# Fitting a nanobody to a DUF4286 protein

How can one binder cover oily side chains while satisfying the charges and backbone groups beside them? That is the problem posed by this site, a patch of helix, strand and loop on a DUF4286 family protein from Chloroflexota.

Target sequence: MSNAVLLVYTNCPAEREAEFNRWYDEVHIPDLLREVPGIEAARRYRLSGPAPAMQLRDGSSAVAQYLAVYEITTDDTRGFMRRITEVSQDLGRRGRMFDGLQLVAAVTYTALGERQTAPA

Starting nanobody: QVQLQESGGGLVQAGGSLRLSCAASRSDFFPLSSNWYRQPPGMQRELVATIWMFGLIEYADSVKGRFTISRDRARNTVYLQMNSLKPEDTGVYYCNAYVFDLDVGEFLSYWGQGTQVTVSS

The two are predicted to dock like this:
């Protein structure tokens, strides 16, 4: 088992931003924390300044306004991605997903070492 | 690996309609987005329509109100209904899907081979 992070970059229609954020914080993150083994914690972030567009593998690009960071423990990041994908599909069938979600990109990184913290 | 196959192109008179289909070769295919692009003669490929994973739909301004993208998950097929066609809609239409490919373990973009649409005046 190793520590990793999943970074999920998203957008939504501008006129539905409040609905998107409420759903994400109040429905989606709790659902994932409950239903996806290995997620230890989650926090969401809004883009706070200029950022380069993210290049997709087809050569197109997008700028994501929102980032969800999931702290995870897994011995298989591919297996983790399979499970979260399957859970998300099931949540969709149960009517629990926001239909305005634009999932721009998702990526995992594995930890290189222990978490370092500032001196008290 | 996923293969995408377009069909439904052809020759049609201005004002007519066509329905394009894009079938995926696998049943466990769950794209983050499915897209239609077109390449007019002598021009760059351009995005026409997108359907996002959970149902958000977006269109290029030039086709809004005339084209409709839809999806049948049971058939692993995405459609483009094209109504009120104009000569400027002439081009090769490509389907595209952006997906987390569970076999490869990567986010990948898959493209069809394209289908010709010709709108005569």
């Amino acid at each position: 088992m190793s520590n990793a992070v999943l970074l999920v970059y998203t957008n939504c229609p501008a006129e539905r931003e409040a609905e998107f954020n409420r759903w994400y914080d109040e429905v989606h993150i709790p659902d994932l924390l409950r239903e996806v083994p290995g997620i230890e914690a989650a926090r969401r972030y809004r883009l706070s300044g200029p950022a380069p567009a993210m290049q997709l593998r087809d050569g197109s690009s997008a700028v994501a306004q929102y980032l969800a960071v999931y702290e995870i423990t897994t011995d298989d990041t591919r297996g983790f991605m399979r499970r979260i994908t399957e859970v998300s599909q099931d949540l969709g069938r149960r009517g629990r997903m926001f239909d305005g979600l634009q999932l721009v990109a998702a990526v995992t990184y594995t930890a290189l070492g222990e978490r370092q913290t500032a001196p008290a | 690996q996923v293969q995408l196959q377009e069909s439904g192109g052809g020759l049609v008179q201005a004002g007519g309609s066509l329905r394009l289909s894009c079938a995926a070769s696998r049943s466990d295919f769950f794209p983050l987005s499915s897209n239609w692009y077109r390449q007019p003669p002598g021009m760059q490929r351009e995005l026409v329509a997108t359907i996002w994973m959970f149902g958000l739909i977006e269109y290029a301004d030039s086709v809004k109100g005339r084209f409709t993208i839809s999806r049948d998950r049971a058939r692993n097929t995405v459609y483009l209904q094209m109504n009120s066609l104009k000569p400027e809609d002439t081009g090769v239409y490509y389907c595209n899907a952006y997906v987390f490919d569970l076999d490869v373990g990567e986010f990948l973009s898959y493209w069809g081979q394209g289908t010709q649409v010709t709108v005569s005046s």

None of these binders has been made or assayed; structures and outcomes alike are computed. Each trial mutates the parent, the best design so far. Numbering is sequential along each chain, not by an antibody scheme, and residues are the binder's unless marked as the target's.

## The strand and the helix

What happens on changing leucine 32 to tryptophan and phenylalanine 100 to leucine? Leu32 grazes target Leu103, and Phe100 rests against target Met81. Predicted affinity is about the same, so the parent stays. Trp32 sits more fully on Leu103 and Leu100 still meets Met81; a gain and a loss may cancel.

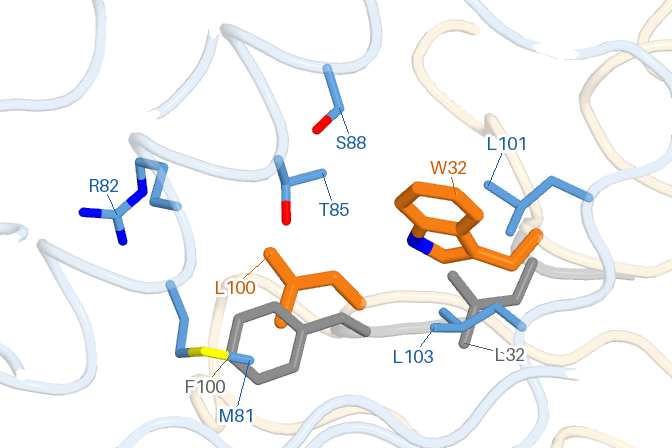
Leucine 32 to tryptophan and phenylalanine 100 to leucine near target Met81 and Leu103, with old side chains gray, new ones orange and target residues blue. The close-ups each come from a single predicted structure, whose polar contacts are dashed; the text counts only contacts that most of the models share.

What about tyrosine 98 to arginine, where the ring only brushes target Val104 and Ala105? Computed binding goes up, and this becomes the parent. Arg98 hydrogen-bonds to the backbone of target Val104, probably because its long, flexible side chain can reach a carbonyl.

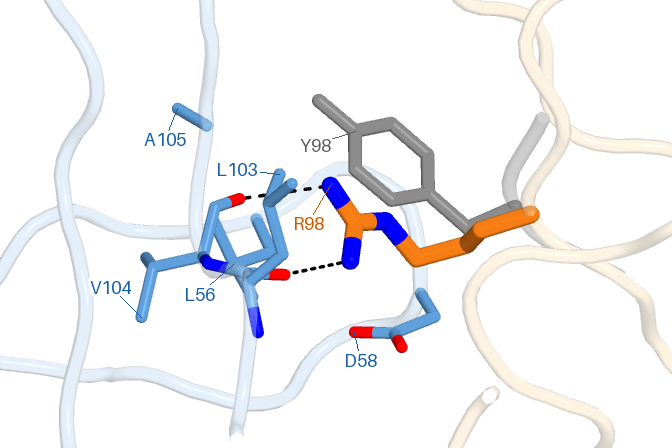
Tyrosine 98 to arginine beside target Val104 and Ala105.

Suppose we combine leucine 32 to isoleucine, tryptophan 52 to arginine, valine 104 to isoleucine and glycine 105 to valine? Leu32 and Trp52 touch target Leu103 and Gln102, respectively; Val104's backbone bonds to target Arg78, which Gly105 skims. Predicted affinity is far lower. Val105 settles against Arg78, but position 104 loses its bond, Ile32 loosens, and Leu56 and Glu58 release Gln102. Arg52 may disturb that polar arrangement, though it is not tried alone.

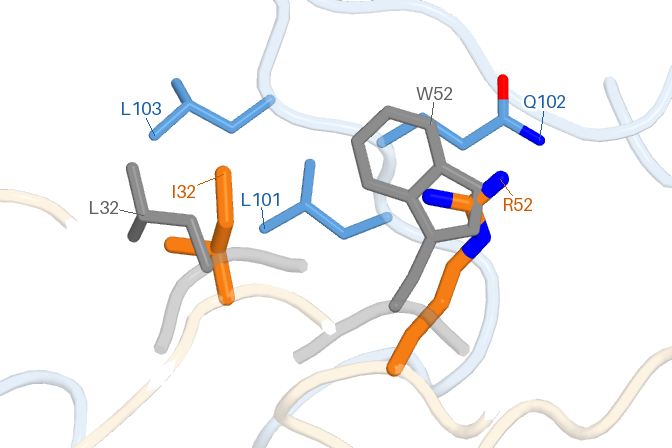
Tryptophan 52 to arginine and leucine 32 to isoleucine near target Gln102 and Leu103.

And serine 33 to aspartate with glycine 105 to valine? Ser33 has no lasting partner, and Gly105 hardly reaches target Arg78. The pair is predicted to strengthen binding and is carried forward. Val105 lies against target Arg78 and Arg82, Leu102 gains target Glu86, and Asp33 makes no steady contact. Covering the arginines' hydrocarbon stems plausibly helps, but either mutation could contribute.

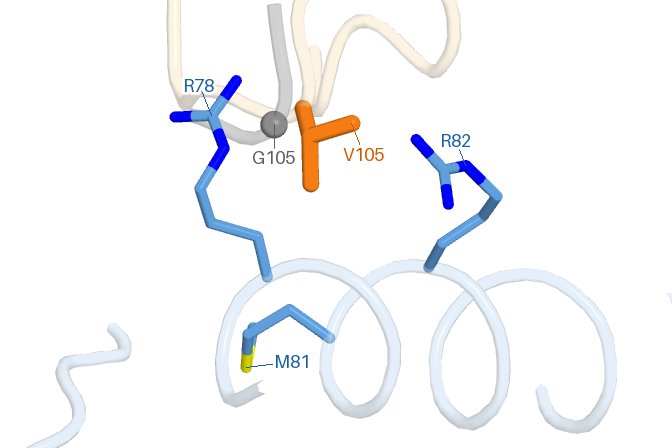
Glycine 105 to valine beside target Arg78 and Arg82.

## CDR2 and its neighboring loops

What follows from phenylalanine 54 to serine with leucine 102 to methionine? Phe54 nestles among target Gly92, Met97 and Leu101, while Leu102 lies along target Arg82, Thr85 and Glu86. Computed binding goes down sharply, and the complex cannot be modelled reliably. A small, polar serine probably cannot replace the ring in its hydrophobic niche.

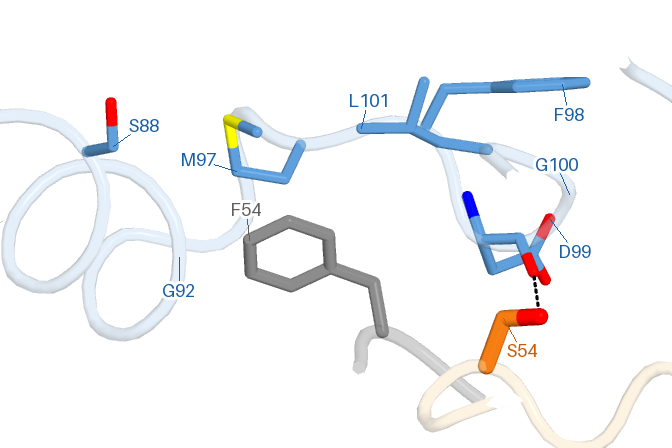
Phenylalanine 54 to serine among target Gly92, Met97 and Leu101.

How about phenylalanine 30 to lysine, methionine 53 to leucine, glutamate 58 to serine and glutamate 106 to tryptophan? Phe30 and, faintly, Met53 touch target Gln89; Glu58 hydrogen-bonds to target Gln102, and Glu106 forms a salt bridge with target Arg78. The set is expected to reduce affinity greatly. No trustworthy structure emerges, so blame cannot be apportioned.

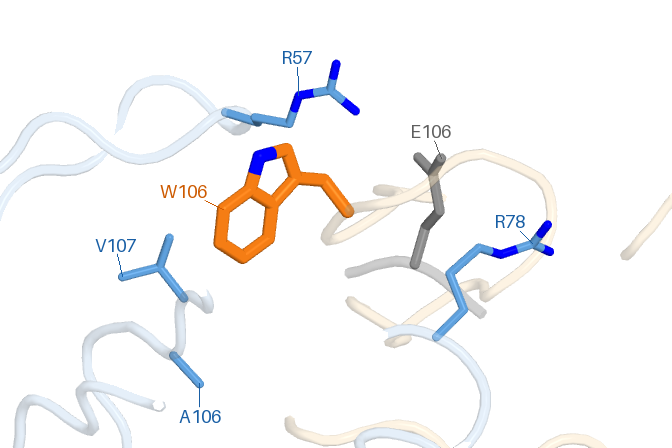
Glutamate 106 to tryptophan near target Arg57 and Arg78.

What of leucine 32 to isoleucine, tryptophan 52 to tyrosine, leucine 56 to glycine and isoleucine 57 to threonine? The first two touch target Leu103 and Gln102. Leu56 meets target Pro13, Gly100 and Gln102 and bonds backbone to backbone with target Asp99, while Ile57 has no steady partner. Computed binding is essentially unchanged, and the parent stays. Ile32 and Tyr52 keep their partners, and Gly56 keeps only the Asp99 bond, suggesting that the leucine side chain is dispensable here.

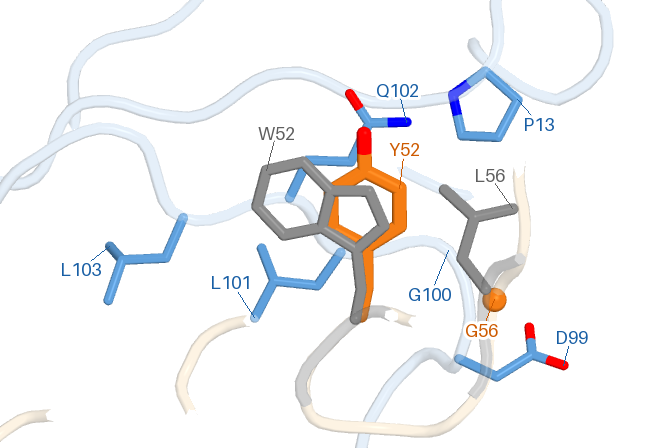
Leucine 56 to glycine and tryptophan 52 to tyrosine near target Asp99 and Gln102.

What does tryptophan 52 to tyrosine do alone, at its contact with target Gln102? It is predicted to weaken binding. Tyr52 still touches Gln102, so the contacts do not explain the loss.

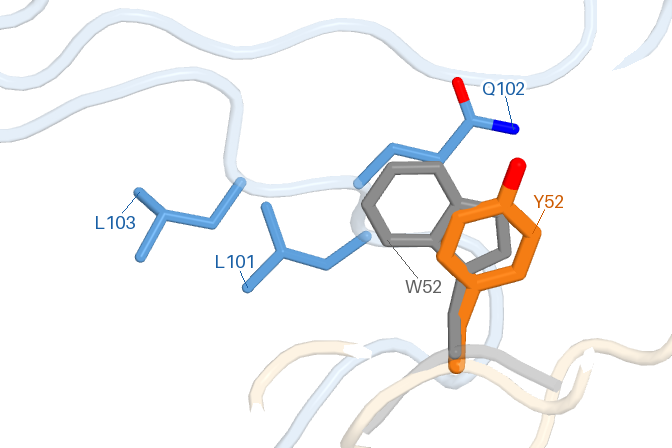
Tryptophan 52 to tyrosine beside target Gln102.

## Around target Arg78 and Asp99

How does valine 104 to threonine fare, where the binder's backbone bonds to target Arg78? Predicted affinity holds roughly level, and valine stays. Leu102 slips off target Arg82 and Glu86, but the Arg78 bond survives, presumably because it does not use the side chain.

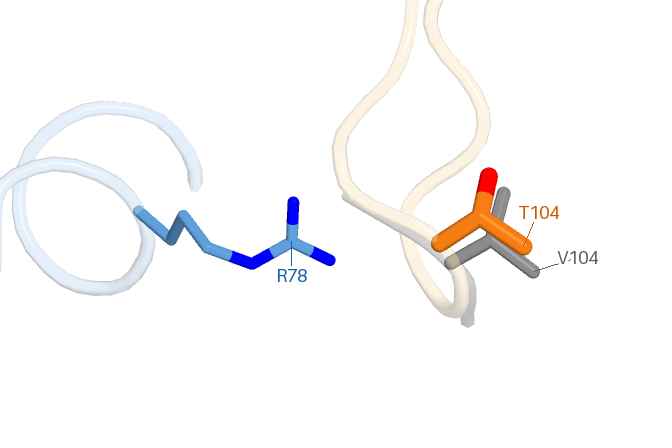
Valine 104 to threonine beside target Arg78.

What if aspartate 28 to asparagine accompanies leucine 32 to isoleucine, tryptophan 52 to tyrosine and leucine 56 to glycine? Asp28 has no steady partner; the others meet target Leu103, Gln102 and the Asp99 loop. This design is predicted to bind more tightly and becomes the parent. Asn28 remains unengaged, Ile32 and Tyr52 keep their contacts, and Gly56 retains the backbone bond. Elsewhere, Phe30, Phe54 and Phe100 gain target Thr85, Ser88 and Arg82, respectively, while Leu102 leaves target Thr85 and Glu86. The binder seems to reseat its rings against the helix, an effect we can credit only to the combination.

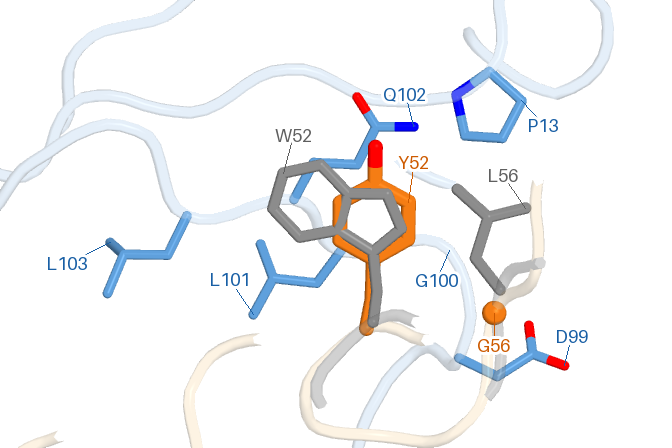
Leucine 56 to glycine and tryptophan 52 to tyrosine near target Pro13, Asp99 and Gln102.

## The aromatic contacts and the target's Asp58 loop

What comes of phenylalanine 100 to aspartate, given that the ring covers target Met81, Arg82 and Thr85? Computed binding goes down steeply. Asp100 scarcely reaches the helix, and Leu102 and Val104 lose their backbone bonds to it. A short, charged group likely leaves Met81 poorly covered and CDR3 unsupported.

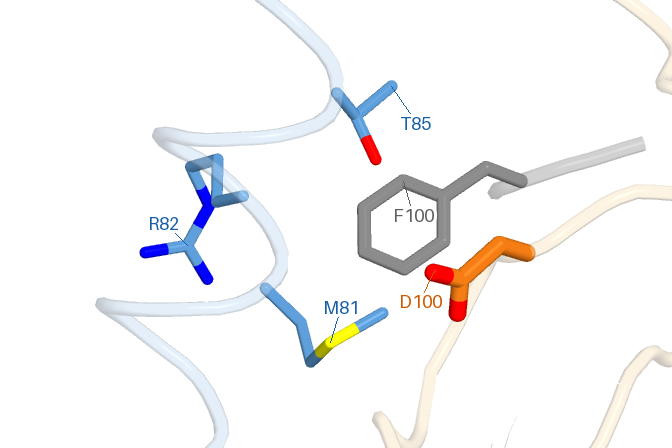
Phenylalanine 100 to aspartate facing target Met81, Arg82 and Thr85.

And arginine 98 to asparagine with phenylalanine 107 to tryptophan? Arg98 now bonds to the backbone of target Leu103 and Val104, and Phe107 contacts target Met81, Leu103 and Ala106. Predicted affinity is lower. Trp107 keeps those partners and adds target Arg57, while Asn98 bonds to target Asp58 instead. The new contacts apparently fail to repay the lost strand bonds and reduced ring packing on the helix.

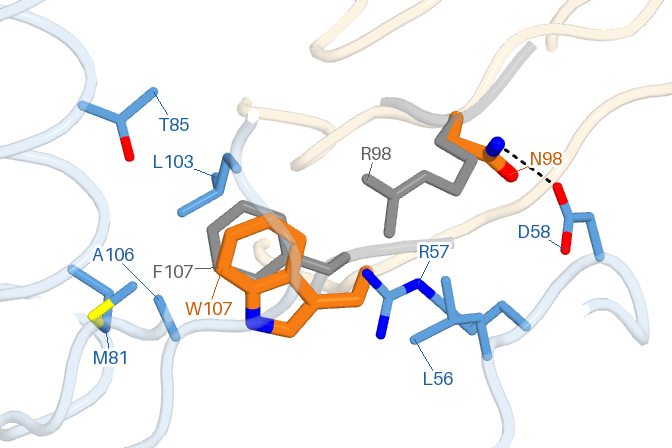
Arginine 98 to asparagine and phenylalanine 107 to tryptophan near target Arg57, Asp58 and Met81.

What, then, of arginine 98 to asparagine alone, at those same strand bonds? It too is expected to reduce affinity. Asn98 merely brushes target Arg57 and Asp58, and is probably too short to reach the strand.

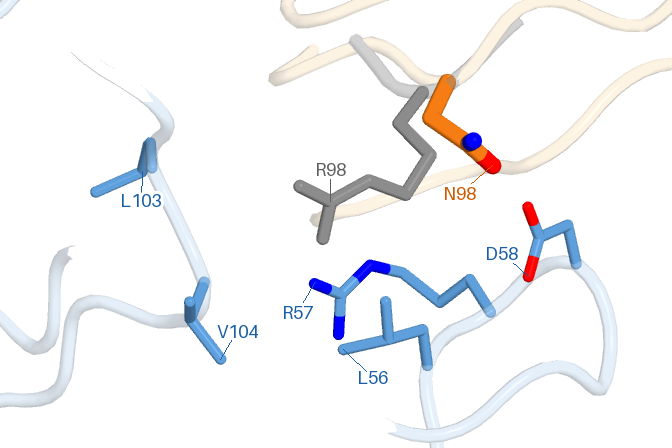
Arginine 98 to asparagine near target Asp58, Leu103 and Val104.

How does the niche formed by target Ser88, Gly92, Met97 and Leu101 respond to phenylalanine 54 to valine? The variant is predicted to bind far more weakly, with no dependable placement. Hydrophobicity alone seems insufficient without the ring's size and shape.

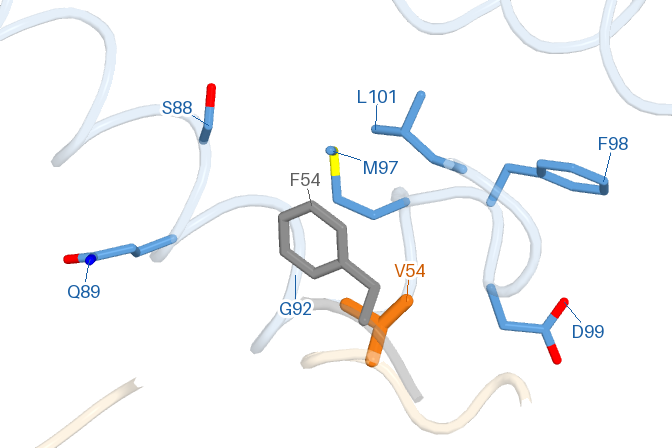
Phenylalanine 54 to valine among target Ser88, Gly92, Met97 and Leu101.

Suppose we pair asparagine 96 to lysine with phenylalanine 100 to glutamate? Asn96 grazes target Asp58, and Phe100 covers the helix around target Met81. Computed binding goes down. Lys96 forms a salt bridge with Asp58 and Glu100 hydrogen-bonds to target Thr85, but these likely cannot offset losing the ring and Val104's bond to target Arg78.

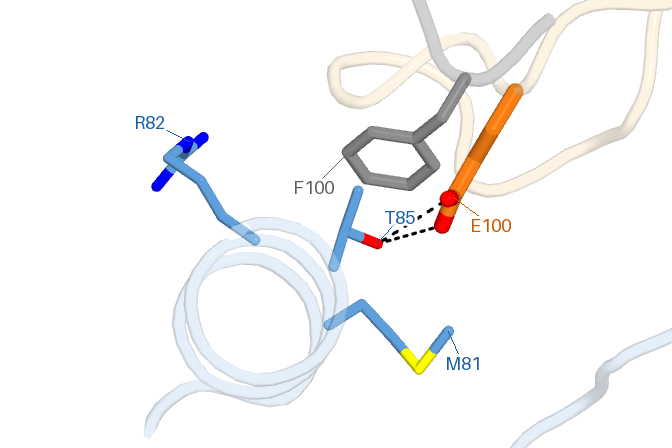
Phenylalanine 100 to glutamate facing target Met81, Arg82 and Thr85.

## Loop contacts along the helix and strand

What about valine 104 to glutamine, at the backbone bond to target Arg78? Predicted affinity hardly moves, and the parent stays. Gln104 preserves that bond, though Leu102 loses its own to target Arg82. The main chain again seems to matter most at 104.

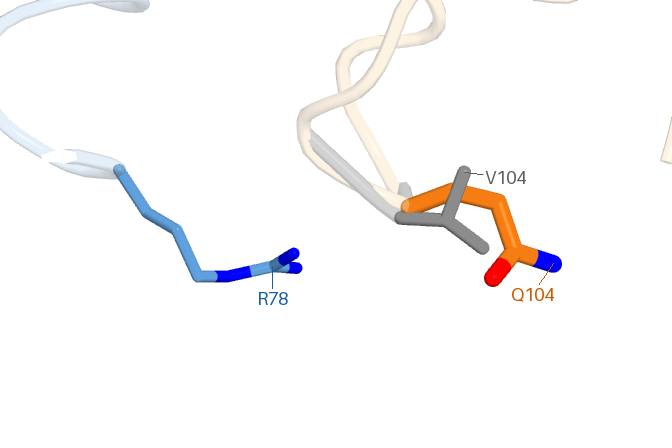
Valine 104 to glutamine beside target Arg78.

Does isoleucine 32 to methionine matter, where the side chain leans on target Leu103? It is predicted to weaken binding. Met32 keeps that contact, but Phe30 loses target Thr85 and Phe54 loses target Ser88, so the longer chain may nudge the rings out of position.

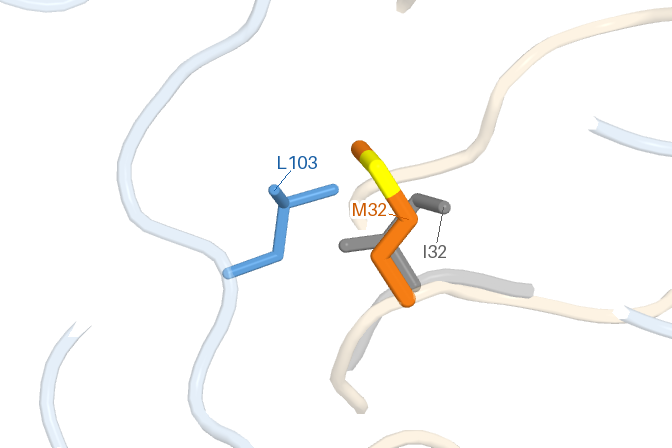
Isoleucine 32 to methionine against target Leu103.

What happens with methionine 53 to proline, glycine 56 to isoleucine, leucine 102 to phenylalanine and valine 104 to serine? Met53 skims target Gln89, and the others make backbone bonds to target Asp99, Arg82 and Arg78, respectively. Predicted affinity is much lower, and the binding arrangement is uncertain. Proline or isoleucine could distort CDR2, but the cause is not isolated.

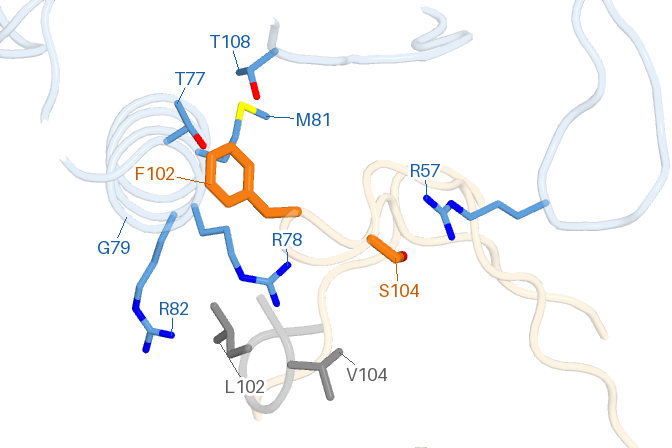
Leucine 102 to phenylalanine and valine 104 to serine, overlaid on the parent's pose near target Arg78 and Arg82.

## The whole interface

The best design combines tyrosine 98 to arginine, serine 33 to aspartate, glycine 105 to valine, aspartate 28 to asparagine, leucine 32 to isoleucine, tryptophan 52 to tyrosine and leucine 56 to glycine. It is predicted to bind far more tightly than the start, with a confidently modelled interface.

Final nanobody: QVQLQESGGGLVQAGGSLRLSCAASRSNFFPIDSNWYRQPPGMQRELVATIYMFGGIEYADSVKGRFTISRDRARNTVYLQMNSLKPEDTGVYYCNARVFDLDVVEFLSYWGQGTQVTVSS

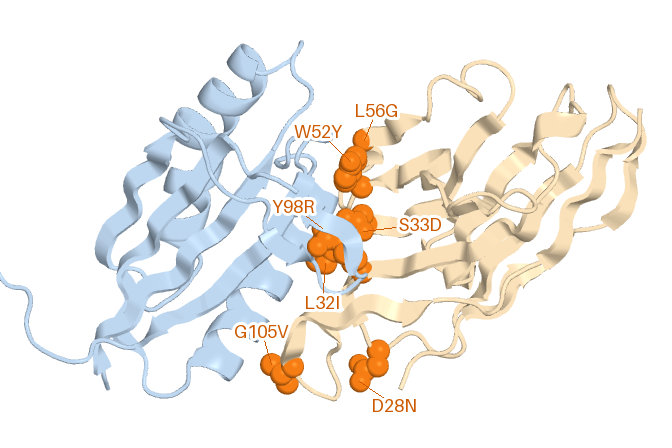
The final complex, with the target pale blue, the binder pale orange and side chains that differ from the start as orange spheres.

So what does this target want? The predictions favor aromatic rings at 54, against target Met97 and Leu101, and at 100, over target Met81, with Phe30 and Phe107 extending the packing. They favor a long hydrogen-bond donor at 98 to reach the target strand, and isoleucine over methionine at 32. Val105, lying on the target's helical arginines, and Tyr52 are favored only as parts of combinations.

Backbone bonds from 56, 102 and 104, together with Glu58's bond to target Gln102, supply polar anchors, and 104 tolerates threonine or glutamine. The predictions argue against shrinking 54, placing an acid at 100 or shortening Arg98, even when new polar contacts appear in exchange.